Student: The surface this minibinder covers spans several helices and loops of its target, the putative HTH-type transcriptional regulator YusO from Streptomyces.

The target is: MPERGVPAGTGDDVDAVTRAVLTASRLLVEVSARSLGAVEDRVTQPQFRMLVVLSTRGDTTLVALAELLHVAPSTAMRMVDRLIAAGLAVRRTNPANRRETLLRLTDEGRRIVADVTARRRAEIAGIVGRLAPEERVALVGALTAFNEAGGEPPAPDDPEGPGPPAEDEDAQRERPGR

The starting binder, 65 residues long, is: MFSKFGITEEEYKKYKKEFDEYMEEFKKYPAGSIERNSALYEAMDAGEKASKELLYEVFYYLENQ

Backbone model:
Amino acid sequence: MPERGVPAGTGDDVDAVTRAVLTASRLLVEVSARSLGAVEDRVTQPQFRMLVVLSTRGDTTLVALAELLHVAPSTAMRMVDRLIAAGLAVRRTNPANRRETLLRLTDEGRRIVADVTARRRAEIAGIVGRLAPEERVALVGALTAFNEAGGEPPAPDDPEGPGPPAEDEDAQRERPGR
Amino acid sequence: MFSKFGITEEEYKKYKKEFDEYMEEFKKYPAGSIERNSALYEAMDAGEKASKELLYEVFYYLENQ
Repeated sequence: MPERGVPAGTGDDVDAVTRAVLTASRLLVEVSARSLGAVEDRVTQPQFRMLVVLSTRGDTTLVALAELLHVAPSTAMRMVDRLIAAGLAVRRTNPANRRETLLRLTDEGRRIVADVTARRRAEIAGIVGRLAPEERVALVGALTAFNEAGGEPPAPDDPEGPGPPAEDEDAQRERPGR
Repeated sequence: MFSKFGITEEEYKKYKKEFDEYMEEFKKYPAGSIERNSALYEAMDAGEKASKELLYEVFYYLENQ
């Protein structure tokens, strides 16, 4: 029911909301980039995405990681190799399947995930804090509905920032566990 | 030299070339495909190593498809 004086289903309000979301996504990319700068630019945004996935999965095979990121195994391997070279992940042969690589974060990799995530949360909280209280309430409702419509699970502690572009629904659209 | 990673002009050209190649791969494939996602991750990584502006160009492209 169009309670706010805007007819339901009009193309004009859909276009206006779409533009607003795209603008917000650019802002969130900038927030993410500043948060990564605080760790001396040791990792790129796609590398940080992989750190987040590893932090939530524990010991993970390369094949499983590639599936979670929706990328080819060779791409996942190159990304993992960059993390290993930076001292943020380690790899070992899976004793149950010697053709598989088990992957896990180092303590330093876990520290980067925690630090960047905390900084990103703090900056977003600062932005949200400049809104009027009624605007914050409306934003929570609108974003909850938007995320459900897009198939994104509720994630009160979602460490993933804007990350890869929305056109592929981001890798976190899968079943990160509920 | 414009990189947030403190690279030389030669390194910038290398990463810029990688970025351009992966962007061409990315544009070949439909949304949701493994090939497109793979190319996107590589393009974003190479672009960000070269310069922040190239990362923003990826997002601009996606906003205007």

How do they meet?

Tutor: The structures and binding outcomes here are all computer predictions, not measurements. The binder's second helix runs from target H70, V71 and A72, past T75, M79 and R82, to T44 through Q47. Its third helix reaches target L22, V29 and E30. Each variant is compared with the parent sequence, the best design so far.

Student: What does K4→Y/I34→V/L55→D do? Binder I34 rests on target H70, V71 and A72, while K4 grazes target D41 and L55 grazes target Q45.

Tutor: It is predicted to be very harmful, and no reliable complex emerges. Valine may cover the target loop less well, and aspartate may disturb the binder's third helix, but their effects cannot be separated.

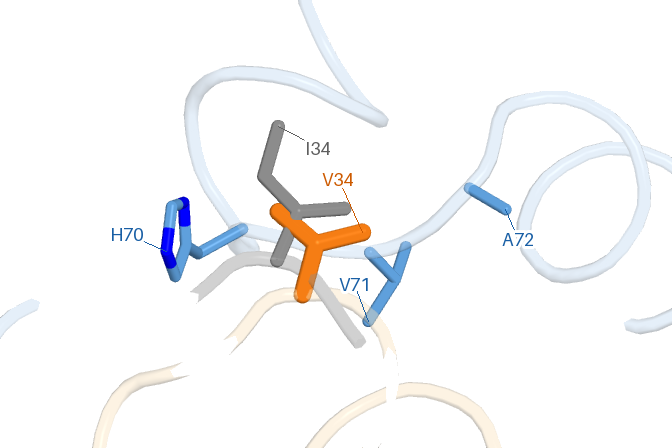
I34→V beside target H70, V71 and A72, with the old side chain gray, the new one orange and target residues blue. The close-ups each come from a single predicted structure, whose polar contacts are dashed; the discussion ignores those that don't recur across predictions.

Student: And F5→L/I34→K/F59→S? Besides I34, it changes the rings lying against target D41 and V29.

Tutor: This is predicted to weaken binding. L5 and S59 make no lasting contact, and K34 keeps target H70 and V71 but loses A72. Binder S38 gains a hydrogen bond to target T75, apparently too little to offset the lost packing.

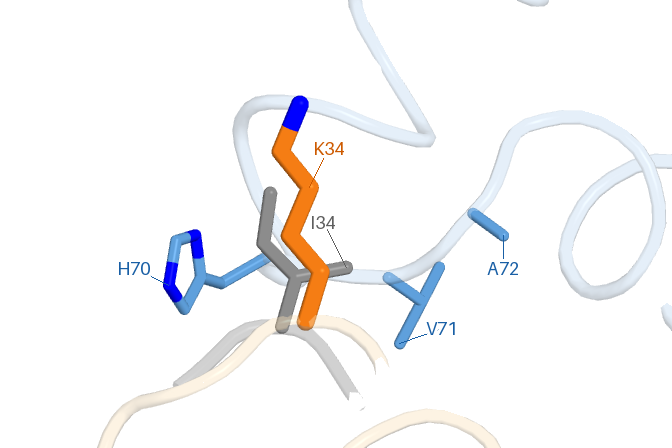
I34→K near target H70, V71 and A72.

Student: F5→L/I34→K/E48→A repeats two of those mutations. Binder E48 sits against target T44 and hydrogen-bonds to the backbone of Q45.

Tutor: The calculation strongly disfavors it, leaving the binder's placement uncertain. Comparison with the previous variant suggests that, in this background, losing E48 costs more than losing F59. Alanine's side chain cannot supply that hydrogen bond.

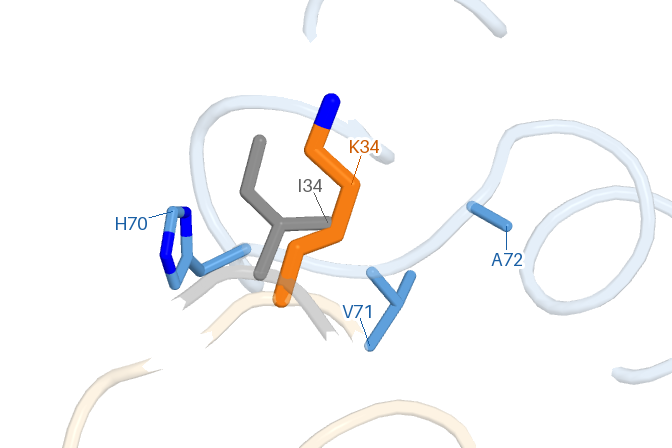
I34→K with target H70, V71 and A72.

Student: What about K4→H/N37→S/E48→N? Binder N37 leans on target H70 and hydrogen-bonds to its backbone.

Tutor: It is computed to be highly unfavorable, with no dependable binding mode. Serine and asparagine are polar but shorter than the residues they replace, so they may not reach the target backbone.

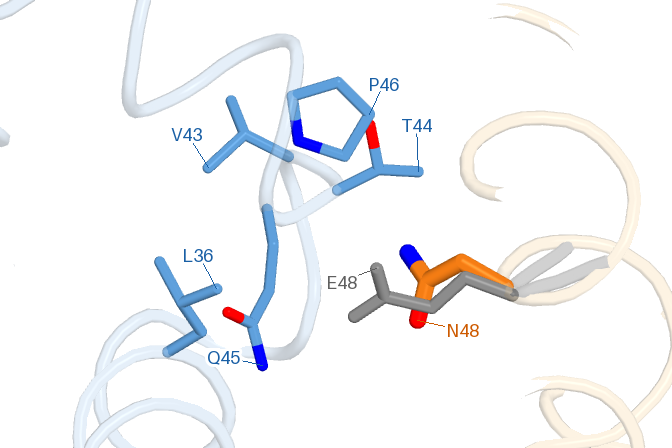
E48→N overlaid on the parent's pose, near target T44, Q45 and P46.

Student: How does N37→L/S38→E/E42→D fare? Binder S38 hydrogen-bonds to the backbone of target A72, E42 forms salt bridges with target R78 and R82, and both touch target T75.

Tutor: These mutations are predicted to diminish binding sharply, and the complex is unresolved. Leucine's side chain cannot hydrogen-bond, glutamate may crowd the serine's site, and aspartate keeps the charge with less reach.

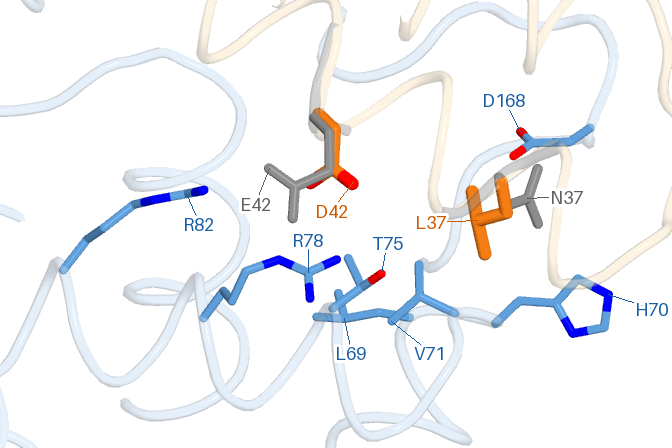
N37→L/E42→D overlaid on the parent's pose, near target H70, T75, R78 and R82.

Student: Consider F5→D/F26→I/S38→T. Binder F5 meets target D41, S38 meets target A72 and T75, and F26 has no regular partner.

Tutor: It is strongly disfavored by the calculation, with no trustworthy placement. Aspartate could repel target D41, and threonine's extra methyl may fit poorly so near the target backbone.

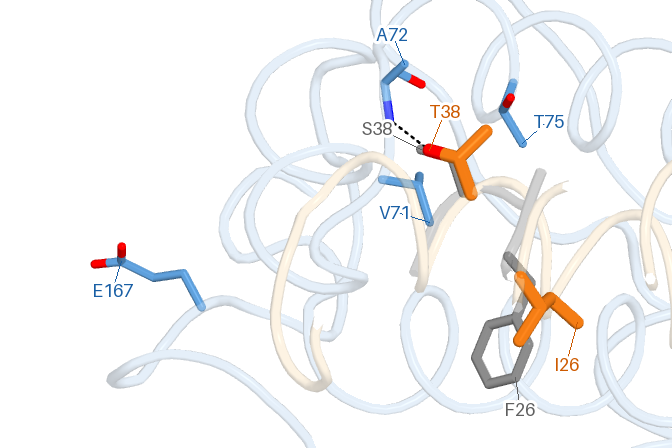
S38→T/F26→I with target V71, A72 and T75.

Student: What of N37→L/E48→P/Y56→F? The first two positions bond to the target backbone, and binder Y56 covers target V29 and E30.

Tutor: The combination is predicted to weaken binding greatly. No clear arrangement appears, plausibly because both hydrogen-bonding side chains disappear and proline disrupts the second helix.

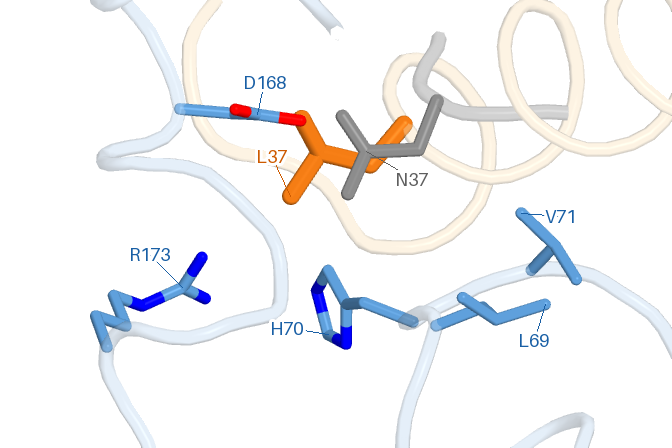
N37→L overlaid on the parent's pose, near target L69, H70 and V71.

Student: And F5→Y/L40→I/Y56→R? Binder F5 and Y56 touch the target, whereas L40 has no persistent contact.

Tutor: This one is computed to be unfavorable, so the starting design remains the parent sequence. The geometry is too uncertain to explain why, though arginine may suit target V29 less than a ring does.

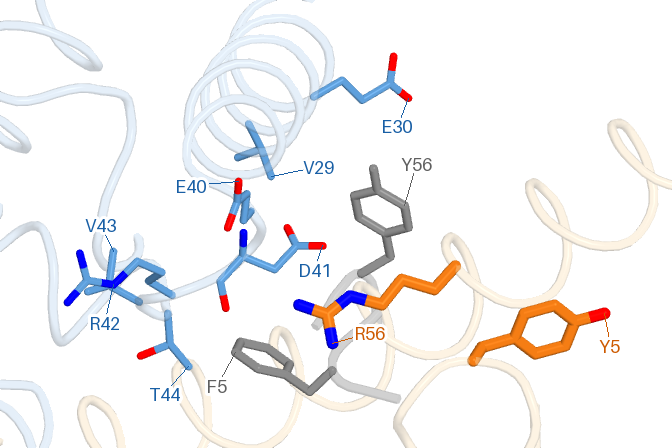
Y56→R/F5→Y overlaid on the parent's pose, near target V29, E30 and D41.

Student: What happens with Y41→L/L55→F? Binder Y41 touches target P46, R49, L69, V71 and M79, while L55 only brushes target Q45.

Tutor: The pair is predicted to strengthen binding, and both mutations enter the parent sequence. L41 keeps target P46 and M79, and F55 settles against target Q45. Binder D45 gains packing with target P46 and M79, and F59 with target S25, although M44 leaves target P46. Leucine may let the helix seat better while phenylalanine fills spare room, but neither earns the credit alone.

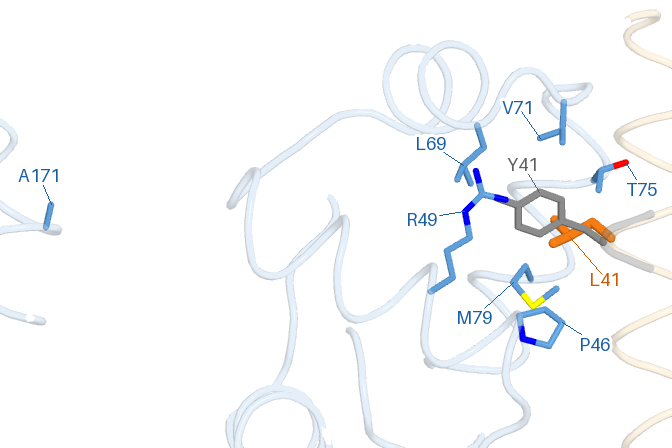
Y41→L among target P46, R49, L69, V71 and M79.

Student: From that parent, what does G32→S/K49→W/Y56→I do? Binder G32 skims target H70, K49 lies on target T44 near the like-charged R82, and Y56 rests on target V29.

Tutor: It is predicted to be very harmful, and no convincing complex forms. The binder's loop may need glycine's flexibility, tryptophan may be too bulky, or isoleucine may replace the ring poorly.

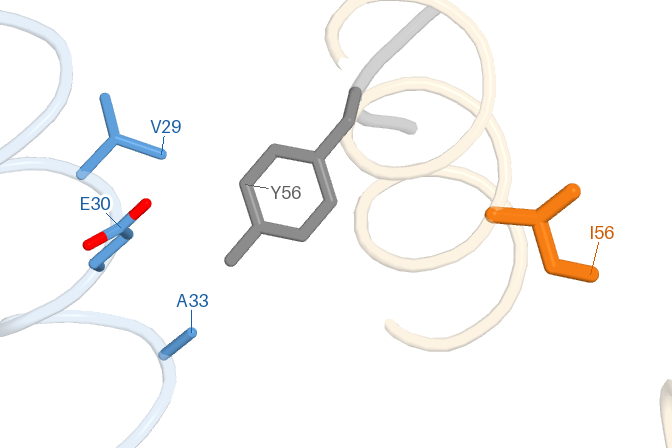
Y56→I overlaid on the parent's pose, near target V29, E30 and A33.

Student: How about L41→V/D45→T/K49→Y? Besides packing beside L41 on target P46 and M79, binder D45 hydrogen-bonds to target T44 and Q47 and pairs with R82.

Tutor: The calculation disfavors it. V41 touches target V71, T75 and M79, and Y49 hydrogen-bonds to target Q47 and R82, but T45 hardly engages. The salt bridges from binder E42 to target R82 and binder K52 to target D41 also vanish. The new contacts probably cannot repay the loss of aspartate's network.

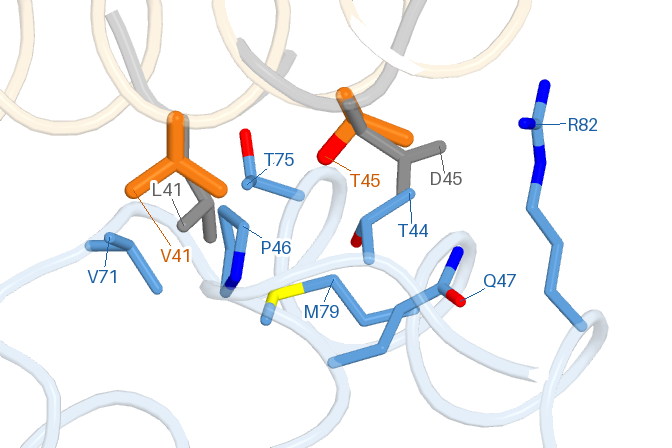
D45→T/L41→V with target T44, P46, Q47, M79 and R82.

Student: And K49→H/Y56→I/F59→Y? In the parent sequence, binder F59 lies across target S25, R26 and V29, sharing V29 with Y56.

Tutor: It is predicted to diminish binding greatly. Y59 hydrogen-bonds to the backbone of target R26, but I56 loses its hold, H49 only grazes target T44 and Q47, and binder E63 leaves target R26. Both variants containing I56 fare badly, hinting that the tyrosine matters.

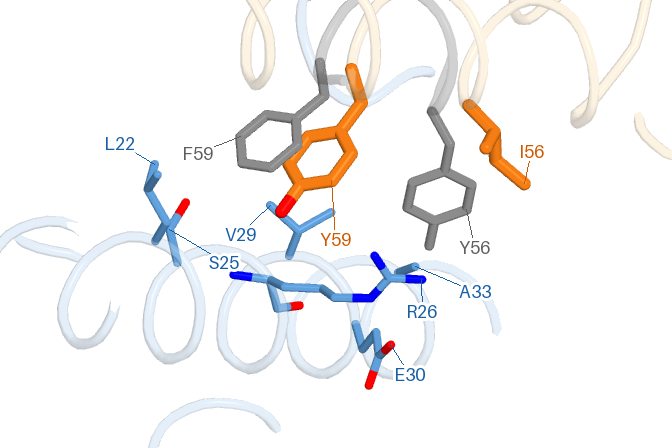
F59→Y/Y56→I near target S25, R26 and V29.

Student: What about F5→S/S38→R/L41→F? Binder F5 covers target D41, S38 bonds to target A72, and L41 meets target P46 and M79.

Tutor: It is computed to be very unfavorable, without a reliable fit. Arginine probably overfills the serine's site, and position 5 loses its ring. Size alone is a doubtful explanation at 41, which holds tyrosine in the starting design.

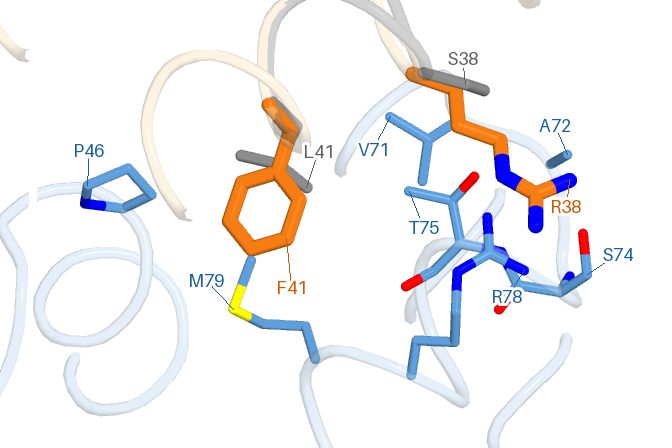
L41→F/S38→R overlaid on the parent's pose, near target P46, A72, T75 and M79.

Student: Consider D45→P/K52→A/F55→R. Binder D45 pairs with target R82, K52 with target D41, and F55 lies against target Q45.

Tutor: This is predicted to weaken binding severely, and the binder finds no definite position. Proline removes aspartate's polar bonds and likely distorts the helix, which may mask the other mutations' effects.

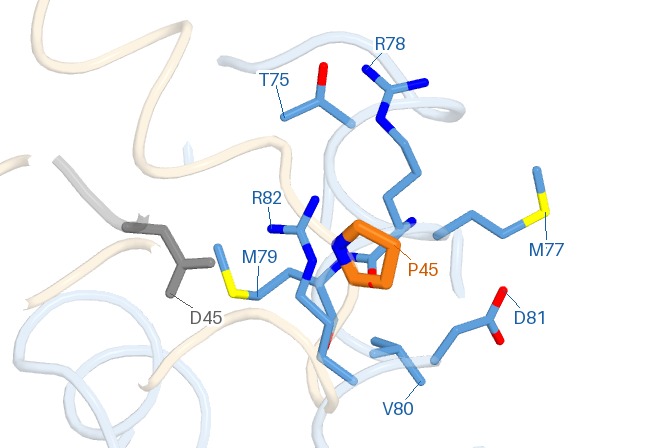
D45→P overlaid on the parent's pose, near target R78, M79 and R82.

Student: How does F2→Y/K49→M/Y60→D fare? Binder F2 has no stable contact, K49 sits on target T44 near R82, and Y60 leans on target R26.

Tutor: It is predicted to boost binding and becomes the parent sequence. M49 keeps target T44 without placing a positive charge by R82, and D60 forms a salt bridge with target R26. Y2 stays unengaged. Binder K4 and F5 gain packing along target D41 to T44, while K52 loses its salt bridge and E63 leaves target L22. Better charge matching at both arginines is a likely reason, though no mutation is isolated.

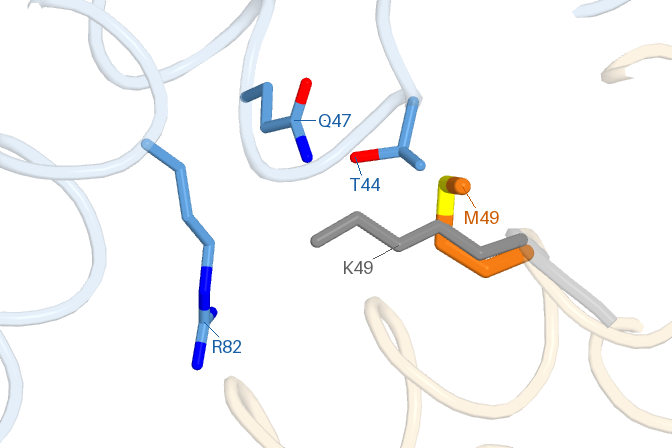
K49→M beside target T44, Q47 and R82.

Student: And E11→Q/F26→L/Y29→H? None of these binder residues consistently touches the target.

Tutor: The calculation favors it, so all three are carried forward. The new residues make no lasting contact either, although binder E63 regains target L22. The contacts do not really explain the gain; a subtle change in the binder's fold is possible.

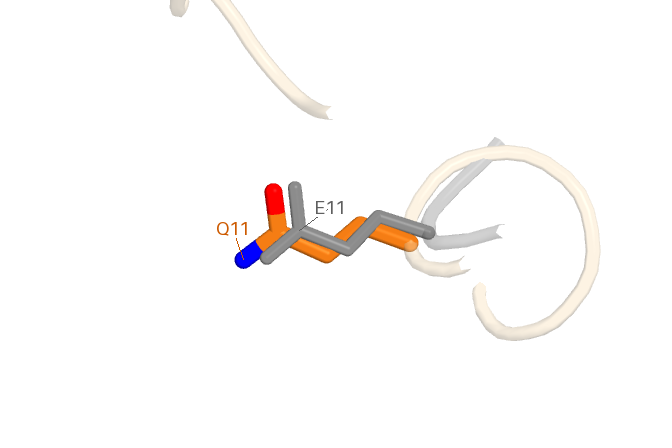
E11→Q, with no target residue near enough to draw.

Student: What does Y22→W/S38→V/E42→S do? Binder Y22 brushes target R78, S38 bonds to target A72, and E42 pairs with target R78 and R82.

Tutor: It is predicted to be highly harmful, giving no credible complex. Losing serine's hydroxyl at 38 and the negative charge at 42 is a plausible cause.

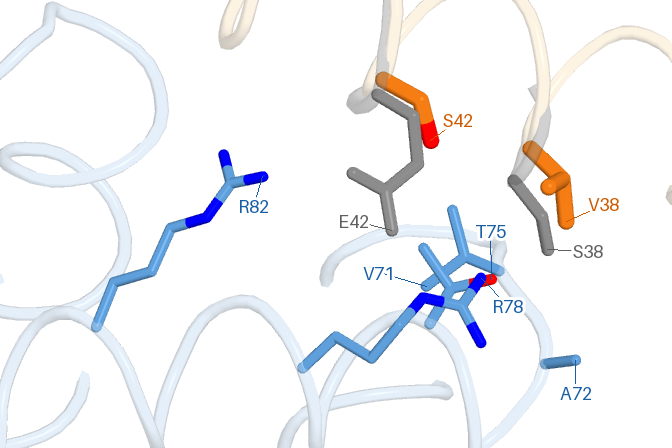
S38→V/E42→S near target A72, T75, R78 and R82.

Student: Which design comes out best overall?

Tutor: The one carrying F2→Y/E11→Q/F26→L/Y29→H/Y41→L/K49→M/L55→F/Y60→D. Together these are predicted to strengthen binding greatly over the start, with a confidently modelled interface.

Its sequence is: MYSKFGITEEQYKKYKKEFDEYMEELKKHPAGSIERNSALLEAMDAGEMASKELFYEVFDYLENQ

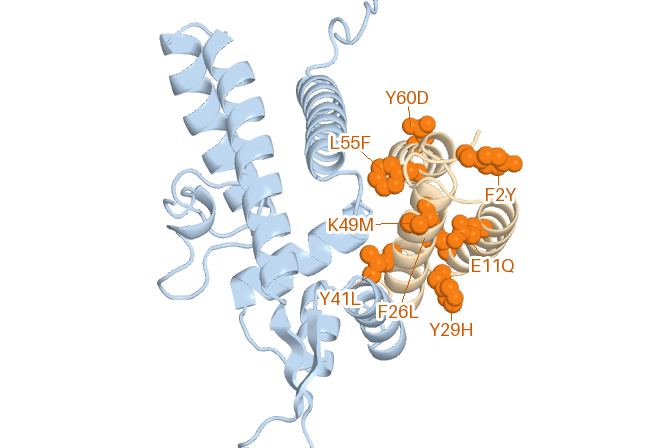
The final complex, with the target pale blue, the binder pale orange and side chains that differ from the start as orange spheres.

Student: So what does this target want from a binder?

Tutor: Because the mutations come in groups, each preference is an inference. The predictions favor an intact second helix, with binder N37, S38 and E48 hydrogen-bonding to the target backbone at H70, A72 and Q45. They favor acidic residues facing arginines: binder E42 and D45 at the target's R78 and R82 patch, and D60 at target R26. Nonpolar L41 suits target P46 and M79, and neutral M49 suits target T44. Aromatic rings complete the interface, with binder F5 along target D41 to T44, and F55, Y56 and F59 around target V29.

The predictions disfavor variants that enlarge S38, shorten the hydrogen-bonding or acidic side chains, strip those rings, or put proline in the second helix, and they suggest keeping positive charge away from target R82.